A minibinder against a Sphingomicrobium nuclear transport factor 2 family protein

An arginine near the start of a helix is the landmark of this site on the target, a nuclear transport factor 2 family protein from Sphingomicrobium. Past it, the helix runs from a hydrophobic patch to an acidic end. Nothing here was measured in a lab: the structures are predictions, and each effect is judged from the model's rating of the interface.

Target: MLSLLVAAISVPPPPPGDDRSAILATVTEVLDALMVGDAETARAHFAPEAIFPIVDARGAETRVVTLDLDAVLGFEREGLHQEPLGIPTVFQDGALAQVWVPYSFWVDGVKQHCGIDNATLVEQDGEWKITQMAFTMNSLDTCDALGAPTVANPDKVTP

Starting binder: MLSEEAKKFLEEFEKKYKDVSETAPRIIRRILIYADEKAPEEERRKIFEEAVEYLEKKGKIKKKE

Modelled complex:
Amino acid sequence: MLSLLVAAISVPPPPPGDDRSAILATVTEVLDALMVGDAETARAHFAPEAIFPIVDARGAETRVVTLDLDAVLGFEREGLHQEPLGIPTVFQDGALAQVWVPYSFWVDGVKQHCGIDNATLVEQDGEWKITQMAFTMNSLDTCDALGAPTVANPDKVTP
Amino acid sequence: MLSEEAKKFLEEFEKKYKDVSETAPRIIRRILIYADEKAPEEERRKIFEEAVEYLEKKGKIKKKE
């Protein structure tokens, strides 16, 4: 490939994206789908090889396990599940993004645990896909220091 | 708590758009909170407008009328 061929591919690259809204929307849509057991909608937002490193720090020793997408999408759900988010941090470099956000997890209005959701995303073919959703599971007495939401439904939009 | 700018934007948004998905209100609120808490003040309006543009492009909201 010569410099003339580079000039023949003279359409300038698009400017670096600022896709923070799309990135946060993707994470939100995934969490909403997971909470109601909508596996089809959830799967659409993951890369097929997505992994879920889980750091469970609630017991005497921290336990780490990594699940694949099929395991996560196959969980049975009973009751009303809610995972409100605290204030997210979003980083992006082109087609790579990361979201780091405190969360709390609730079943039927009862807080179960809290932690950090840490999503890695890539953009392919105009779509953001999550390649990894790592999260911690922390005991309830740590939730305030993390910035985890103190109510199950803080994200209501007033009609 | 949303800033006054974000509250006014949300009010204007709700006059112009209807949700076509259950998750769209949660998306807009989370983006507004991010913009209020993490973005420079001069970027907030741009982020708010980009959120609406994204949701409309994805068919998650539609203009009323």

The 65-residue binder lays its second helix across the site, with its third alongside. Every swap is in the binder, and each mutant is compared with the parent sequence, the best design up to that point.

1. E14W+E37I. Glu14, in the first helix, only grazes target Val157, while Glu37, in the second, rests on target Ile87. The mutant scores far below the parent sequence. The model cannot place it reliably, so there are no new contacts to read, and neither swap can be singled out.

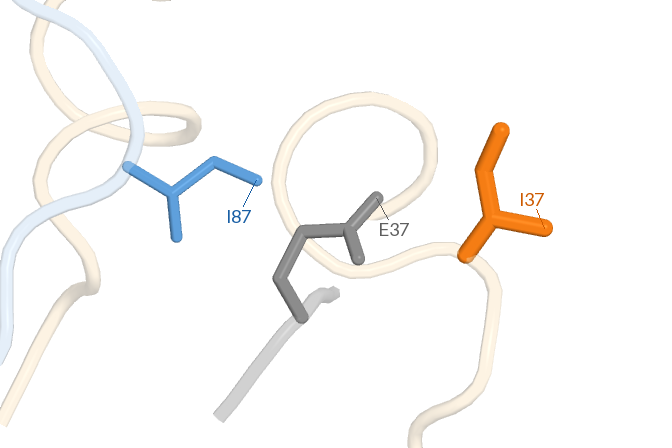
E37I laid onto the parent's pose beside target Ile87, with the old side chain gray, the new one orange and target residues blue. Throughout, dashed lines are the polar contacts of just the one model drawn; the text follows the consensus of the predictions, so the two can differ.

2. Y54F. Tyr54, in the third helix, lies against target Ala22 and Ala25. Predicted binding is essentially unchanged, and the tyrosine stays. Phenylalanine covers the same alanines and adds target Ser21, which suggests that the hydroxyl is dispensable.

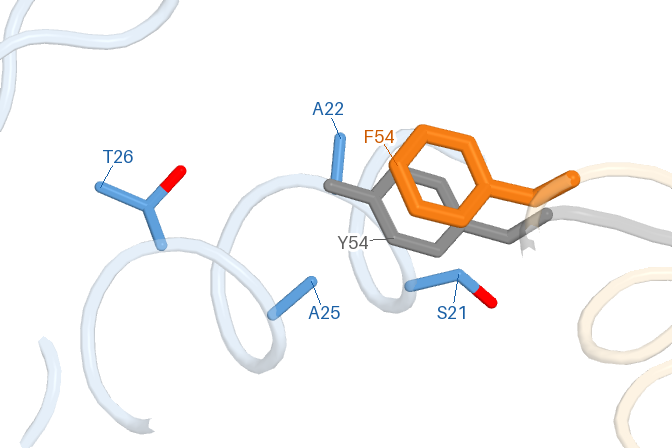
Y54F with target Ser21, Ala22 and Ala25.

3. R26S. Arg26, in the second helix, touches target Thr28, Asp32 and Asp155, forming a salt bridge with Asp32. The swap is predicted to weaken binding. Serine hydrogen-bonds to Asp32 but reaches neither of the others, and binder Thr23 loses its own bond to Asp32. A short, neutral side chain is probably a poor substitute between these carboxylates.

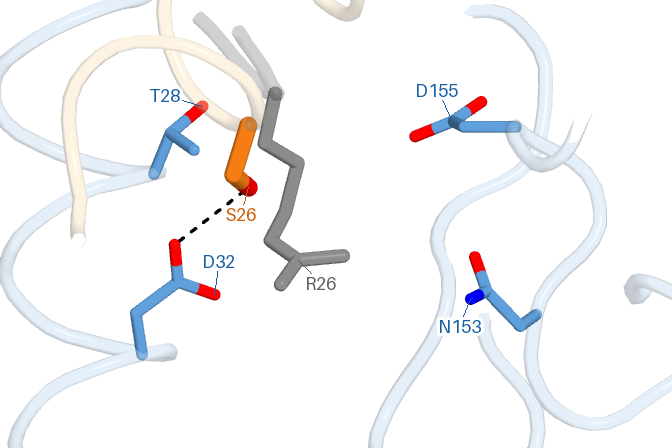
R26S with target Thr28, Asp32 and Asp155.

4. R26Y. The same arginine, salt-bridged to target Asp32, gives way to an aromatic ring. This mutant underperforms in silico. Tyrosine keeps contact with target Thr28, Asp32 and Asp155 and hydrogen-bonds to the backbone of Leu85, but binder Thr23 again loses its bond. Since bulk does not rescue the position, charge is the likely missing ingredient.

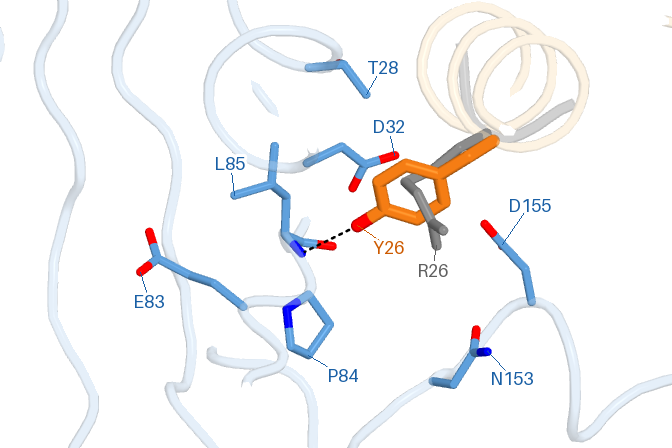
R26Y with target Thr28, Asp32, Leu85 and Asp155.

5. R30L. Arg30, a turn further along, touches target Leu85, hydrogen-bonds to Thr28 and forms a salt bridge with Asp155. The swap is predicted to strengthen binding, and the mutant becomes the parent sequence. Leucine nestles against target Leu24, Leu85 and Pro88, while binder Arg29 gains contact with target Pro154. Filling this hydrophobic patch seems to be worth more than the arginine's polar bonds, which must compete with water.

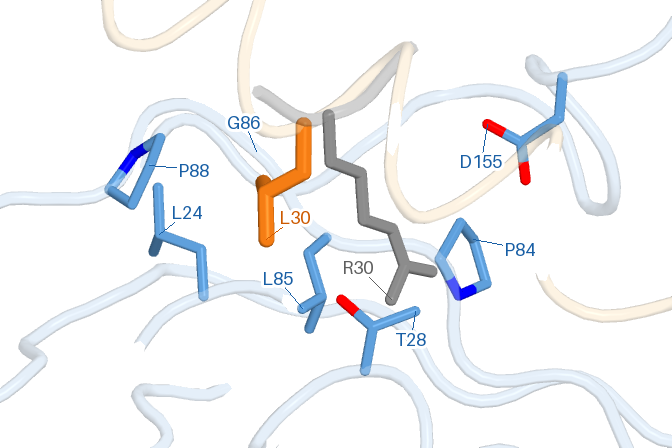
R30L with target Leu24, Thr28, Leu85, Pro88 and Asp155.

6. E43D. Glu43, in the third helix, pairs with target Arg20. The mutant scores level with the parent sequence and is not kept. Aspartate makes the same salt bridge despite being a methylene shorter, perhaps because the flexible arginine can accommodate either acid.

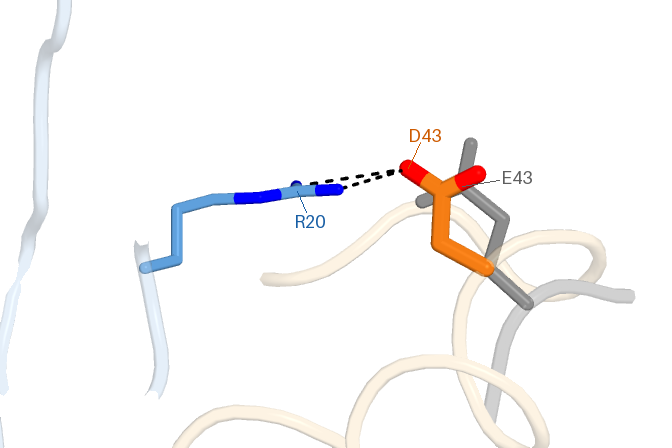
E43D with target Arg20.

7. R26H+K38M. Arg26 now forms salt bridges with target Asp32 and Asp155. Lys38, at the far end of the second helix, touches target Ile87 and Pro88 and hydrogen-bonds to Thr89. By the model, the mutant is much less likely to bind, and it has no dependable pose. Histidine is mostly neutral and methionine cannot donate the lysine's hydrogen bond, so either swap could contribute.

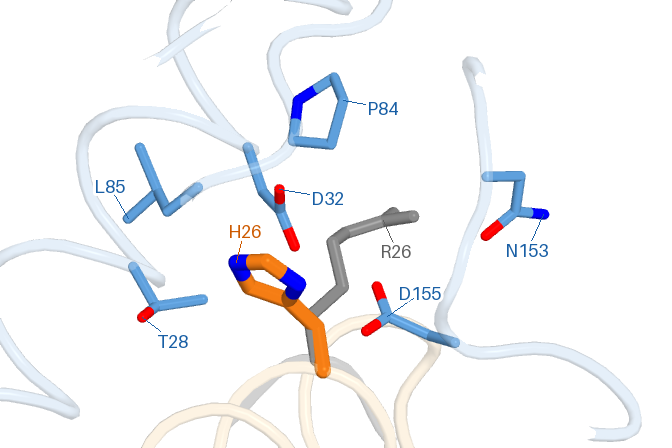
R26H laid onto the parent's pose, with target Thr28, Asp32, Leu85 and Asp155.

8. E14D+E37A. Glu14 has no lasting contact with the target in this parent, and Glu37 still rests on target Ile87. Together the swaps are predicted to boost binding greatly, and both are carried forward. Asp14 forms a salt bridge with target Lys156, which also picks up binder Leu10 and Asp19, while binder Leu2 meets target Val157. Ala37 keeps the contact with Ile87. Engaging the target's C-terminal tail may help, as may removing a charge beside an isoleucine, but the shares cannot be separated.

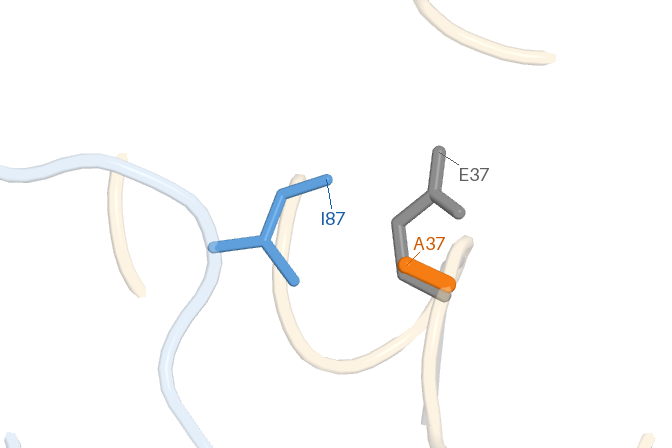
E37A with target Ile87.

9. R29L+I47L. Arg29, in the second helix, hydrogen-bonds to the backbone of target Leu85 and touches Pro154 and Lys156. Ile47, in the third, lies against target Arg20, its backbone bonded to target Ser21. The mutant underperforms severely in silico. No reliable pose emerges, leaving open whether the cause is the lost guanidinium, the altered branching at position 47, or both.

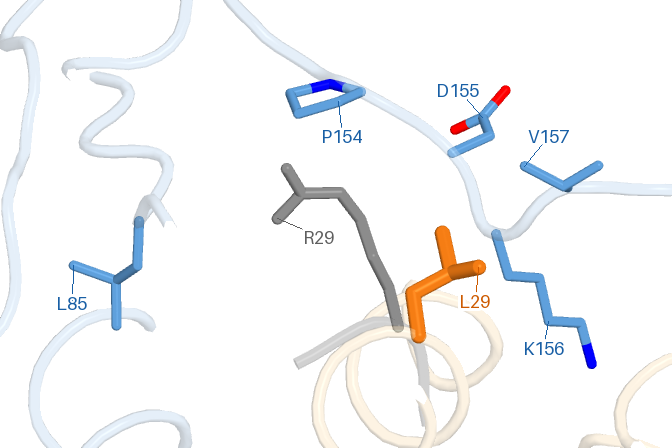
R29L laid onto the parent's pose, with target Leu85, Pro154, Asp155 and Lys156.

10. D14L. Asp14 is salt-bridged to target Lys156. Replacing it is predicted to diminish binding. Leucine touches target Val157 instead, and the tail contacts of binder Leu2, Leu10 and Asp19 disappear. The aspartate probably helps hold the lysine in place, although charge is not the whole story, since the original glutamate made no such bridge.

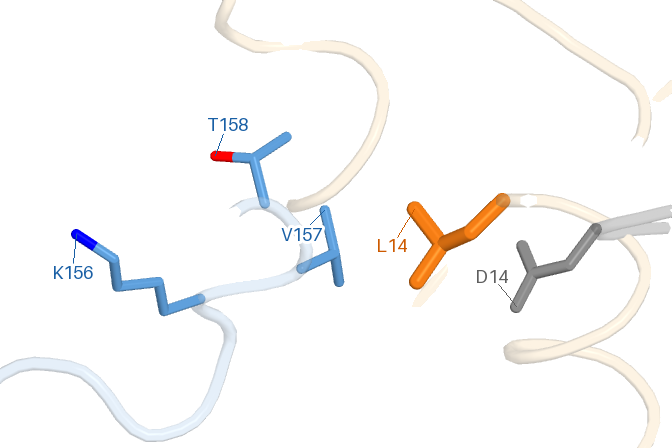
D14L with target Lys156 and Val157.

11. E22P. Glu22, in the loop before the second helix, makes no persistent contact with the target. The mutant is about as likely to bind, by the model, and the parent sequence stands. Proline also stays clear of the target. Elsewhere, target Arg20 trades its bonds with binder Tyr34 and Glu43 for a salt bridge with binder Glu50, apparently an even exchange.

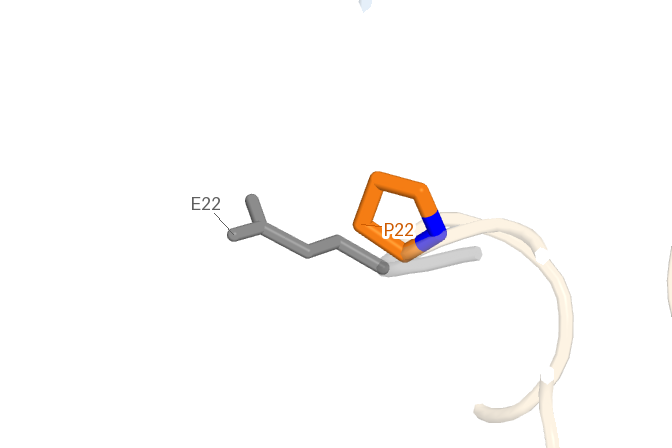
E22P, with no target residue near enough to be drawn.

12. S21A+E43F. The binder's Ser21 sits in that same loop without a regular target partner, while Glu43 pairs with target Arg20. This combination scores far below the parent sequence, and the model finds no convincing placement. Putting a bulky ring in place of the arginine's partner is a plausible cause, but an effect of alanine on the loop cannot be excluded.

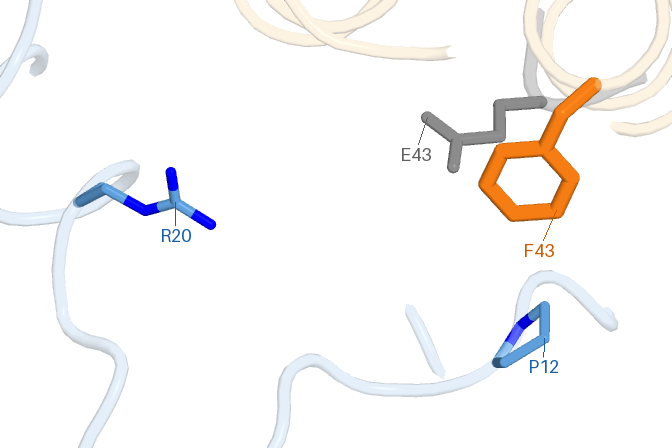
E43F with target Pro12 and Arg20.

13. I27N. Ile27, in the second helix, sits on target Ala25, Thr28 and Glu29. The swap is predicted to weaken binding sharply. Asparagine keeps Ala25 and hydrogen-bonds to Thr28, but loses Glu29, and the binder's salt bridges to target Lys156 go too. This stretch of target helix appears to need nonpolar cover, which a new hydrogen bond does not replace.

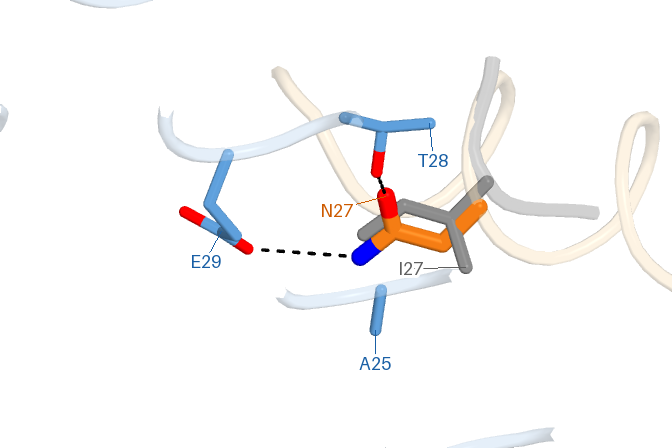
I27N with target Ala25, Thr28 and Glu29.

14. R29M+I47S. Arg29 reaches target Pro154, Lys156 and the Leu85 backbone, and Ile47 adjoins target Arg20 and Ser21. Predicted binding is greatly diminished, with no trustworthy pose to inspect. Methionine removes a charge and serine removes most of a hydrophobic side chain, and this mutant alone cannot say which matters.

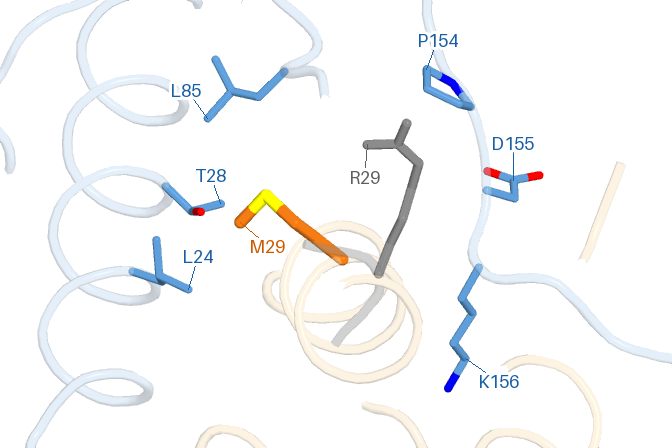
R29M laid onto the parent's pose, with target Leu85, Pro154, Asp155 and Lys156.

15. R29F. Here Arg29, with its bond to the target Leu85 backbone and its contacts with Pro154 and Lys156, is changed alone. The mutant performs on a par with the parent sequence in silico and is not adopted. Phenylalanine lies against target Pro154 and Asp155. Binder Asp14 loses its bridge to target Lys156, perhaps offset by new contacts such as binder Glu50 with target Arg20. Arginine is evidently not essential here, which casts suspicion on the Ile47 swaps in mutants 9 and 14, though neither was tested alone.

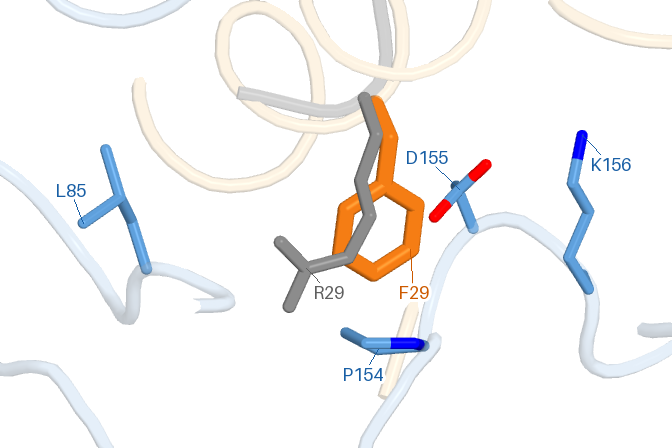
R29F with target Leu85, Pro154, Asp155 and Lys156.

16. I31Q. Ile31, in the middle of the second helix, contacts target Ser21 and Leu24. The model rates this mutant as far less likely to bind. Glutamine touches both residues and hydrogen-bonds to the serine's side chain and backbone, but binder Ile47 loses its bond to that serine, and binder Lys46 its salt bridge to target Asp18. As at position 27, burying an amide probably costs more than its bonds return.

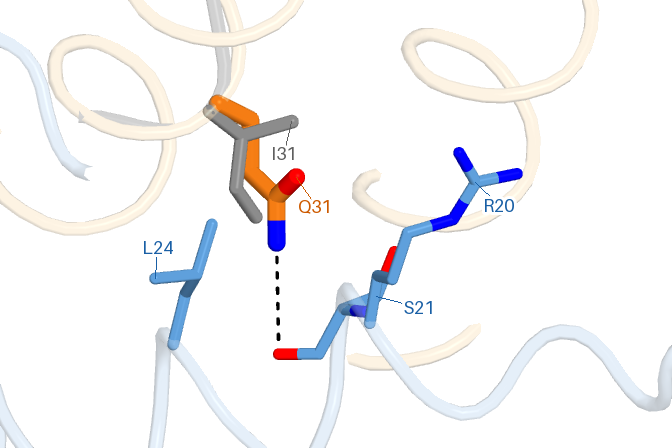
I31Q with target Arg20, Ser21 and Leu24.

The best design is mutant 8, carrying E14D+R30L+E37A. It scores far above the starting binder, and its interface is predicted with confidence.

Final binder: MLSEEAKKFLEEFDKKYKDVSETAPRIIRLILIYADAKAPEEERRKIFEEAVEYLEKKGKIKKKE

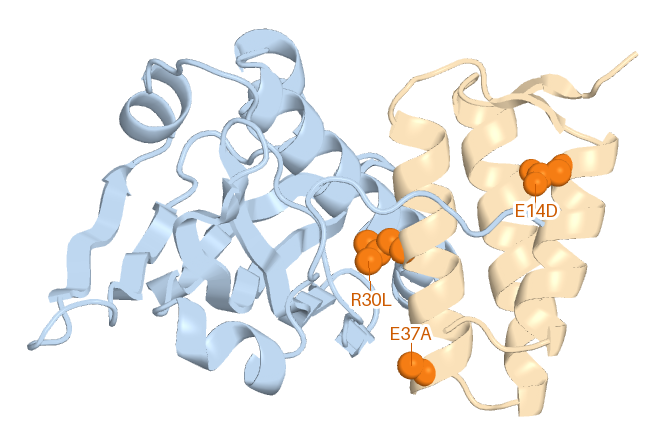
The final complex, with the target pale blue, the binder pale orange and the side chains that differ from the start as orange spheres.

The predictions favor a hydrophobic center on the binder's second helix: Ile27 over target Ala25 and Thr28, Leu30 against Leu24, Leu85 and Pro88, and Ile31 against Ser21 and Leu24. Binder Tyr34 extends this surface to target Arg20 and Val90, though it was never varied.

Around that center, they favor complementary charges: arginine at binder position 26 for target Asp32, and either acid at 43 for target Arg20. Aspartate at 14, facing target Lys156, is favored together with alanine at 37 beside target Ile87. Binder positions 29 and 54 accept phenylalanine, and 22 accepts proline. Lys38 and Ile47 are best left alone, though the evidence comes only from paired swaps. The things to avoid are neutral residues at 26, leucine at 14 and, above all, polar side chains in the hydrophobic center, even when they bring new hydrogen bonds.